A binder at this site on the HPr-rel-A system PqqD family peptide chaperone from Oxalobacteraceae faced a mixed chemical problem: hydrophobic side chains on strands and helices lay beside acidic groups and exposed backbone, which are costly to bury without polar partners. The binders compared here were variants of a 124-residue nanobody. All structures and binding outcomes were computed, and none was measured.

Target sequence: MKWRAIAGGSSMRNWGDEYVVYNPLSGDSHLLGLAGGQILLKLQQAPLDSKALMEQLATDWQFDSEQDAIAQIDALLTDLGALALIERA

Starting nanobody: EVQLVESGGGLVQPGGSLRLSCAASGFPLGDDYMSWVRQAPGKGLEWIGRIDDDGRTKYNPSLKSLVTISRDNSKNTLYLQMNSLRAEDTATYYCAKLTGLRYGGNFLFGFDYWGQGTTVTVSS

Predicted structure:
Amino acid sequence: MKWRAIAGGSSMRNWGDEYVVYNPLSGDSHLLGLAGGQILLKLQQAPLDSKALMEQLATDWQFDSEQDAIAQIDALLTDLGALALIERA
Amino acid sequence: EVQLVESGGGLVQPGGSLRLSCAASGFPLGDDYMSWVRQAPGKGLEWIGRIDDDGRTKYNPSLKSLVTISRDNSKNTLYLQMNSLRAEDTATYYCAKLTGLRYGGNFLFGFDYWGQGTTVTVSS
């Protein structure tokens, strides 16, 4: 199941592991941590599913297991969707 | 109901110091993550740092040596101490109440409430 960034994307900047994101469609601003910010950056480039995101990003994250990593990514994807930053592809 | 009012901005000489205040009402400031951000004219938002509900702080690495975020829960007030100010620190400074979700060491916060800002001008 793939996700994609919203049409036109969001403006993103990071300082260390903290990401400030502006959604031009809603006018909302967000502060995202490392995982949420990196997921959103990748989805701004191409639609991806949780397995592809884990493979591209997991080396930058601390996980107990691959199964835990995918579960955390799926939760973040769901909640990023609820924030209107991404949508099902 | 939730209000944030920044104050303490003004004109300051390069190398000077300034303490900004953010008076919160409608919620207990100490129960939330709070952040300072700034916006220079014609630029996007720059994150300065945040203070967590347990009082821990984290800063923009490029500003870490110049700024300190603190709070006084009895006054429901957040502070930003700025030192060694430079012309590039000229901006409108905002405090914000962060709301959202945490996942272990990760989070998705919204800047759901912020004030009108206070303007700092660093000029000789």

Residues were numbered sequentially along each chain, with no antibody scheme. In the starting model, the nanobody's CDR3 loop ran along target residues Ser29 to Gly33 and reached the helix bearing Asp79. Its framework and CDR2 met the target around Trp15, Glu18 and Val20. Each candidate was made from, and compared with, the best design so far, called the template.

With tryptophan in place of Phe111 in CDR3, the binder showed a predicted loss in affinity relative to the template. Phenylalanine had rested against target Val20, Ser29, His30 and Leu31, with a backbone hydrogen bond to Ser29. The candidate could not be placed reliably on the target, perhaps because the larger ring did not fit there.

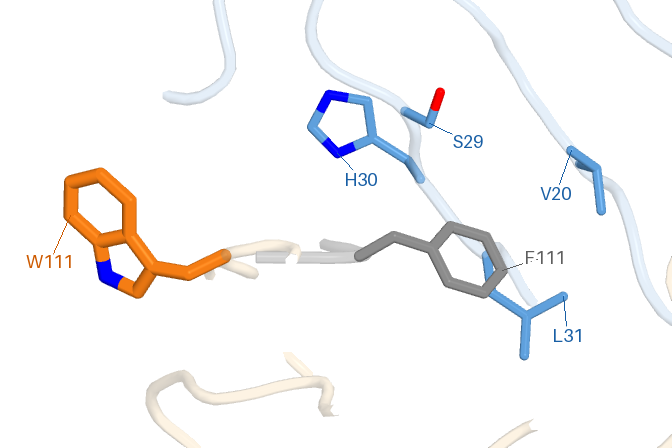
Tryptophan (orange) in place of Phe111 (gray), overlaid on the earlier pose, with target Val20, Ser29, His30 and Leu31 in blue. Throughout, dashed lines are the polar contacts of just the one model drawn; some don't hold up in repeat predictions, and the text doesn't count them.

Judged against the template, the candidate with lysine in place of Leu101 in CDR3 had a firmer predicted hold. Leucine had simply lain against target Asp79. Lysine kept that contact and added a salt bridge, so giving the carboxylate an oppositely charged partner probably explained the gain. This candidate became the template.

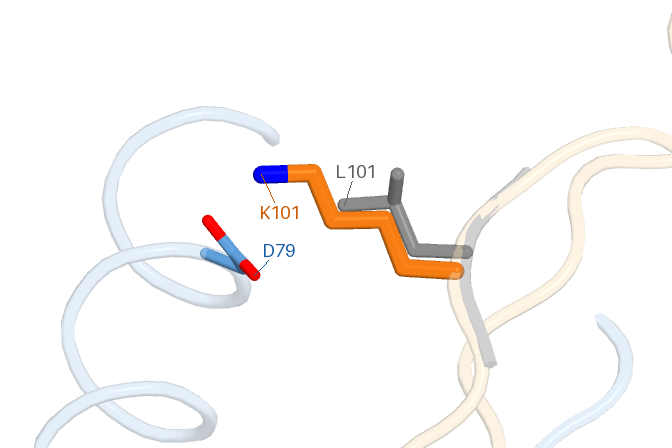
Lysine in place of Leu101, beside target Asp79.

With threonine in place of Lys101, the modelled bond with the target was about as strong as in the template. Threonine only grazed target Asp79 and formed no salt bridge. The contacts did not explain this tie, which suggested that removing leucine from beside the acid might have mattered as much as adding a charge. Lysine was kept.

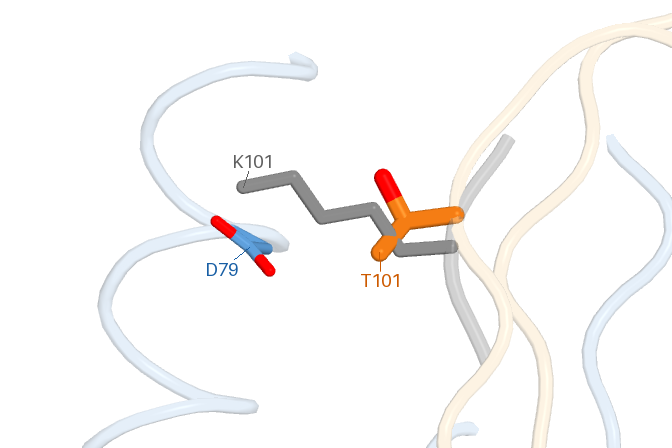
Threonine in place of Lys101, beside target Asp79.

Under proline in place of Phe109 in CDR3, the predicted affinity moved sharply downward. Phenylalanine had touched target Leu31 and shared a backbone hydrogen bond with it, whereas the candidate had no dependable bound structure. Proline lacks an amide hydrogen and restricts the main chain, either of which could have spoiled pairing with the target's strand.

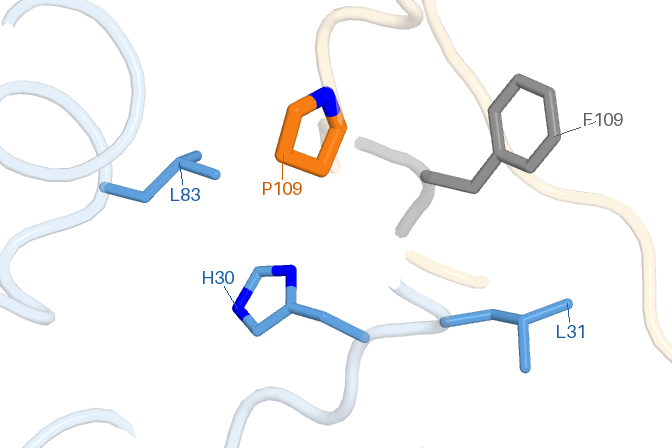
Proline in place of Phe109, overlaid on the earlier pose, with target His30, Leu31 and Leu83.

Putting serine in place of Leu98 in CDR3 greatly loosened the template's computed grip. Leucine had made only glancing contact with target Leu31, yet the serine candidate gave no trustworthy binding geometry. So slight a contact hardly accounted for the loss; the leucine may also have supported the shape of the loop.

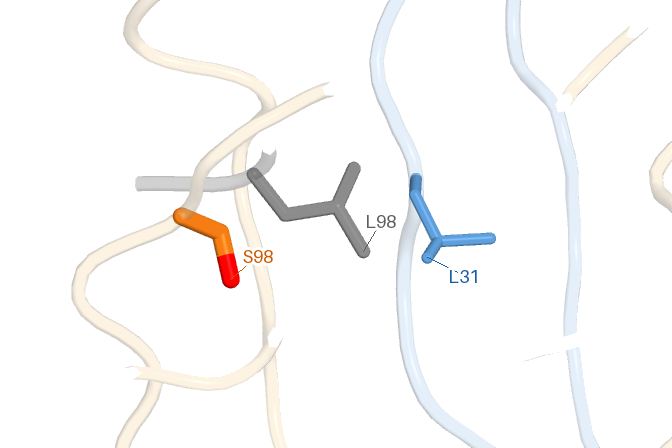
Serine in place of Leu98, near target Leu31.

After two CDR3 replacements, asparagine in place of Gly104 and isoleucine in place of Asn106, the binder showed a large predicted loss in affinity. Glycine had brushed target Gln72, while Asn106 had touched target Ala35 and hydrogen-bonded to its backbone. The candidate's position on the target was uncertain. Losing either glycine's flexibility or the polar bond could have been responsible.

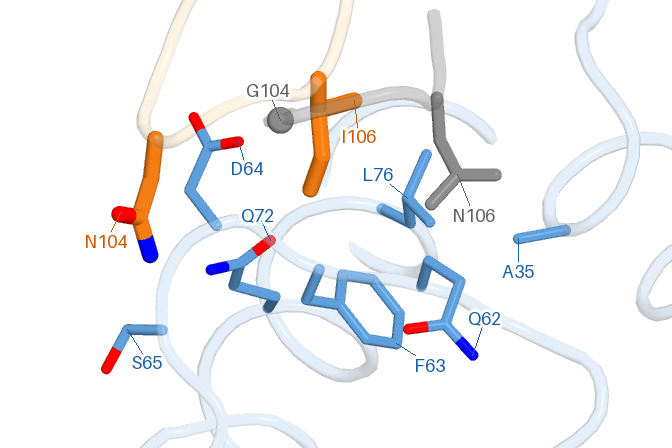
Isoleucine in place of Asn106 and asparagine in place of Gly104, overlaid on the earlier pose, with target residues including Ala35, Gln62 and Gln72.

Compared with the template, the candidate with aspartate in place of Gly105 in CDR3 had a far firmer modelled hold. Glycine had no consistent partner, whereas aspartate lay against Gln62 in a target loop. Elsewhere, binder Glu46, Trp47 and Phe111 lost contacts with target Trp15, Glu18 and Val20, respectively. A polar side chain plausibly suited the glutamine, although that contact alone did not explain so large a gain. This candidate became the template.

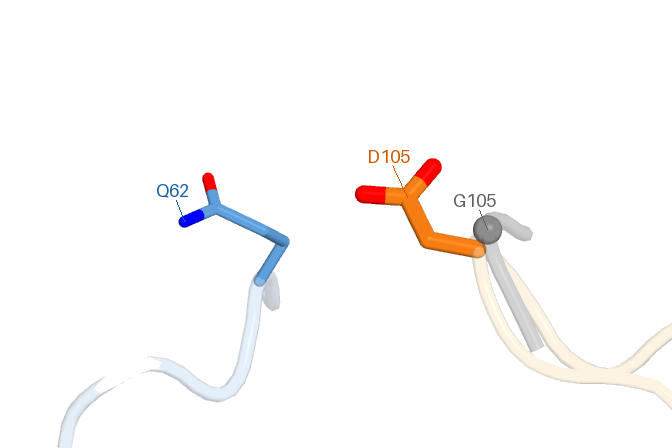
Aspartate in place of Gly105, beside target Gln62.

With phenylalanine in place of Asn106, the predicted bond was much weaker than in the template. Asparagine had contacted target Ala35; the ring also reached Ile39, Leu57, Phe63, Gln72, Ile73 and Leu76, while binder Lys101 lost its packing against target Asp79. The wider hydrophobic contact did not explain the loss, though accommodating the ring may have strained the loop.

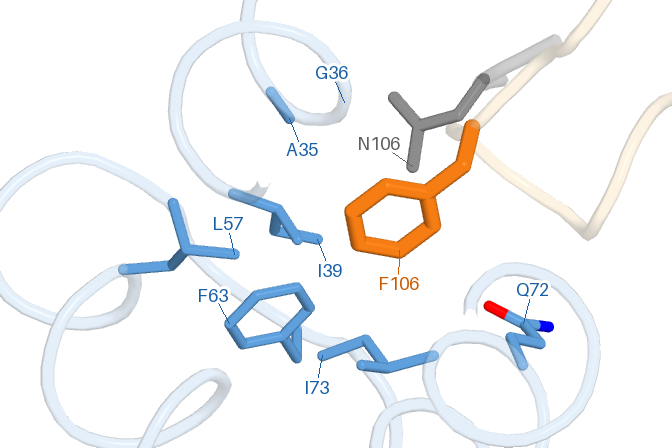
Phenylalanine in place of Asn106, among target residues including Ala35, Ile39, Leu57 and Phe63.

Under leucine in place of Tyr59 in CDR2 and valine in place of Tyr103 in CDR3, the computed affinity fell steeply. Tyr59 had scarcely reached target Trp15, but Tyr103 had covered Ala75, Leu76 and Asp79 on the target's helix and hydrogen-bonded to Asp79. Neither new residue kept a consistent contact. The lost helix contacts seemed the likelier cause, although this candidate could not separate the two replacements.

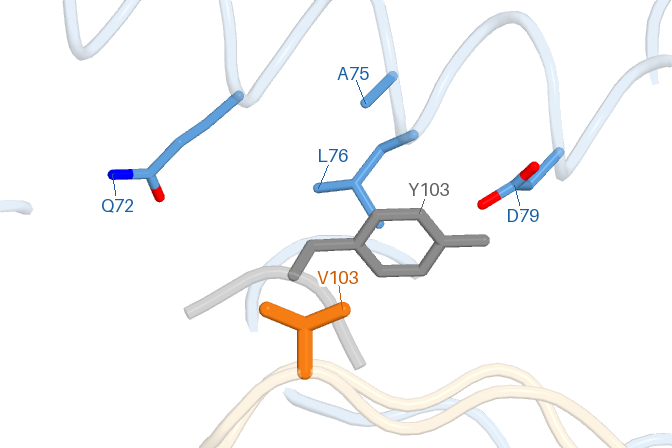
Valine in place of Tyr103, with target Gln72, Ala75, Leu76 and Asp79.

Introducing isoleucine in place of Leu98 greatly loosened the predicted grip. In this template leucine sat against target Leu31, which isoleucine hardly reached, and binder Lys101 again lost packing against target Asp79. Since both serine and an equally hydrophobic isomer fared badly, the position appeared to depend on leucine's particular shape.

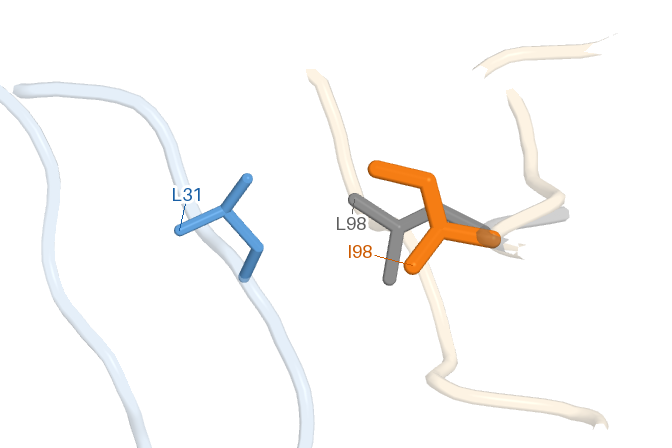
Isoleucine in place of Leu98, near target Leu31.

With aspartate in place of Phe107 in CDR3, the binder showed a large modelled loss in affinity. The ring had spanned target Glu18, Leu31, Leu32 and Gly33, and the backbone had hydrogen-bonded to Gly33. Aspartate touched only Gly33 and Ala35, the hydrogen bond disappeared, and the binder shifted on the target. A carboxylate was probably ill suited to a patch made of leucines and another acid.

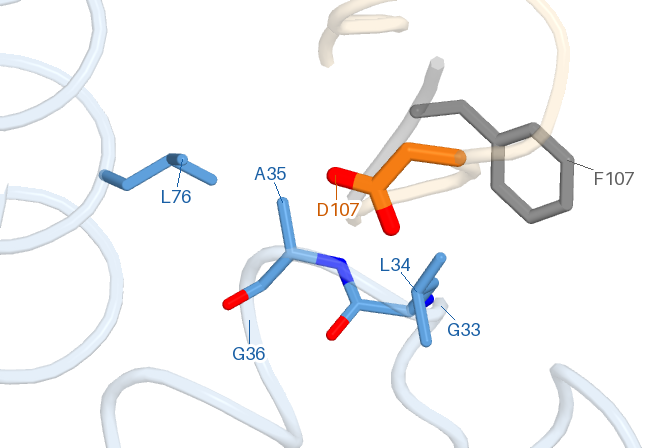
Aspartate in place of Phe107, with the old binder overlaid on the new pose near target Gly33, Leu34, Ala35, Gly36 and Leu76.

Judged against the template, the candidate with phenylalanine in place of Tyr103 had a far looser predicted hold. Tyrosine had contacted target Ala75, Leu76 and Asp79 and hydrogen-bonded to the acid; phenylalanine retained only Leu76. Because the two differ by just a hydroxyl, that group probably anchored the ring along the helix.

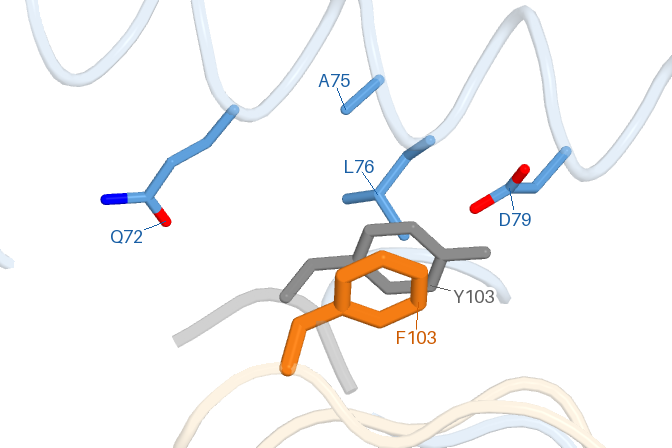
Phenylalanine in place of Tyr103, with target Gln72, Ala75, Leu76 and Asp79.

With tryptophan in place of Tyr33 in CDR1 and serine in place of Gly110 in CDR3, the computed bond was stronger than in the template. Tyrosine had only skimmed target Leu31, as glycine had Ser29 and His30. Tryptophan now settled against Leu31 and serine hydrogen-bonded to His30, although binder Lys101 and Leu108 lost packing against target Asp79 and His30, respectively. The broader ring, the new hydroxyl or both could have helped. The pair was carried forward in the template.

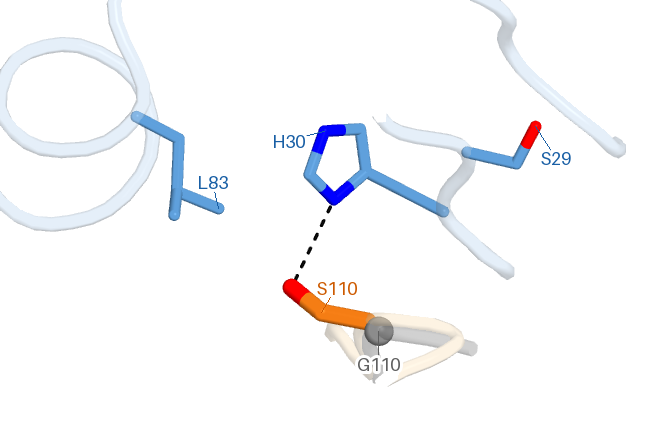
Serine in place of Gly110, with target Ser29, His30 and Leu83.

Under isoleucine in place of Leu108 in CDR3, the predicted affinity hardly moved. Leucine had nestled among target Leu32, Leu76, Asp79, Leu80 and Leu83, and isoleucine kept all but Leu83. This largely hydrophobic pocket seemed to tolerate either branching pattern. The template retained leucine.

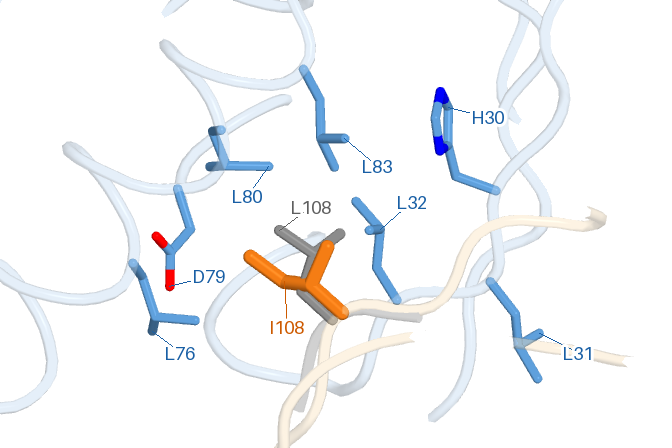
Isoleucine in place of Leu108, among target residues including Leu32, Leu76, Leu80 and Leu83.

Putting phenylalanine in place of Tyr103, now on the template carrying Trp33 and Ser110, loosened the modelled grip. This time the ring stayed against target Leu76 and Asp79, but it still lost Ala75 and the hydrogen bond to Asp79. The penalty was smaller than before and again pointed to a role for the hydroxyl.

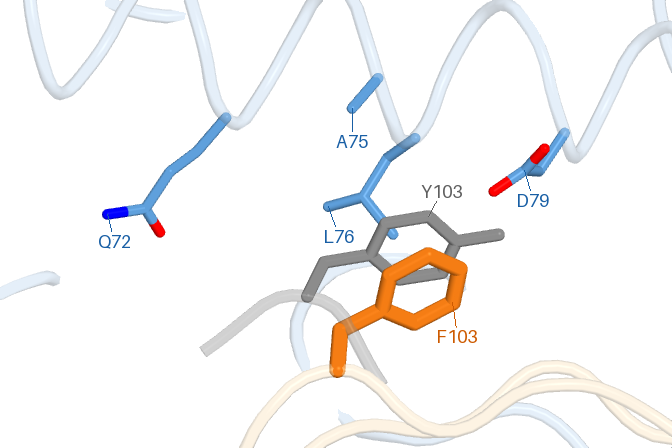
Phenylalanine in place of Tyr103, beside target Gln72, Ala75, Leu76 and Asp79.

With methionine in place of Asn106 and tyrosine in place of Ser110, the binder showed a large predicted loss in affinity. In the template, asparagine had leaned on target Trp61 and serine had hydrogen-bonded to target His30. No reliable complex emerged for the candidate. Both replacements added bulk where small polar residues had sat, so crowding was plausible, but neither could be blamed individually.

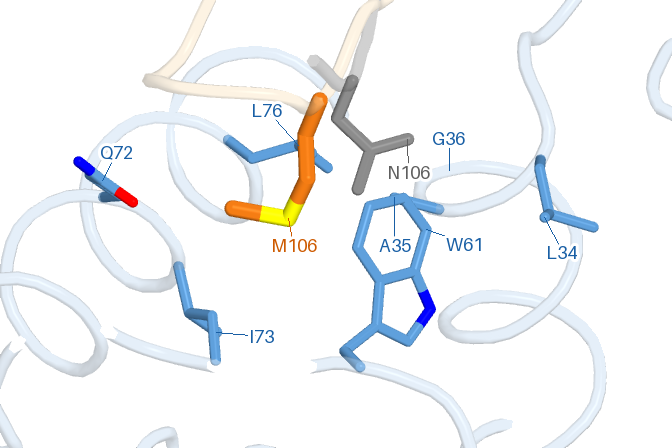
Methionine in place of Asn106, with target residues including Ala35, Trp61, Gln72 and Leu76.

The best design overall carried tryptophan in place of Tyr33, lysine in place of Leu101, aspartate in place of Gly105 and serine in place of Gly110. It was predicted to bind far better than the start, and its interface was modelled with confidence.

Final nanobody: EVQLVESGGGLVQPGGSLRLSCAASGFPLGDDWMSWVRQAPGKGLEWIGRIDDDGRTKYNPSLKSLVTISRDNSKNTLYLQMNSLRAEDTATYYCAKLTGKRYGDNFLFSFDYWGQGTTVTVSS

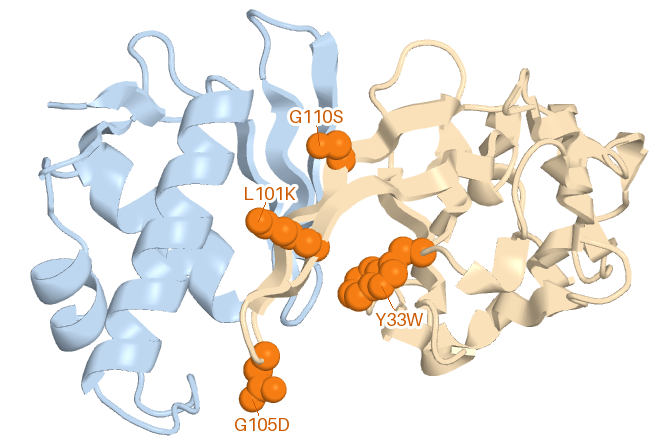
The whole final complex, with the target pale blue, the binder pale orange and the side chains that differ from the start as orange spheres.

The predictions favored a CDR3 whose backbone paired with target Gly33, Leu31 and Ser29 through binder Phe107, Phe109 and Phe111, with binder Leu98 close by. Against the target's helix they favored tyrosine at binder position 103, hydrogen-bonded to target Asp79, and leucine or isoleucine at 108. At binder position 101, lysine was preferred to leucine, and threonine served about as well as lysine. Aspartate was strongly favored at 105, although its contact with target Gln62 did not persist in the final model, and Trp33 and Ser110 were favored as a pair. Binder Trp47, Asn60 and Pro61 covered target Trp15, while binder Arg50 and Lys58 formed salt bridges with target Glu18 and Asp17, but those positions were never varied.

Within the binder, the predictions disfavored proline at 109, an acid at 107, a larger ring at 111, serine or isoleucine at 98, and loss of the hydroxyl at 103. They also favored keeping the small, polar Asn106: every candidate with a hydrophobic residue there fared far worse, though only phenylalanine was tried alone.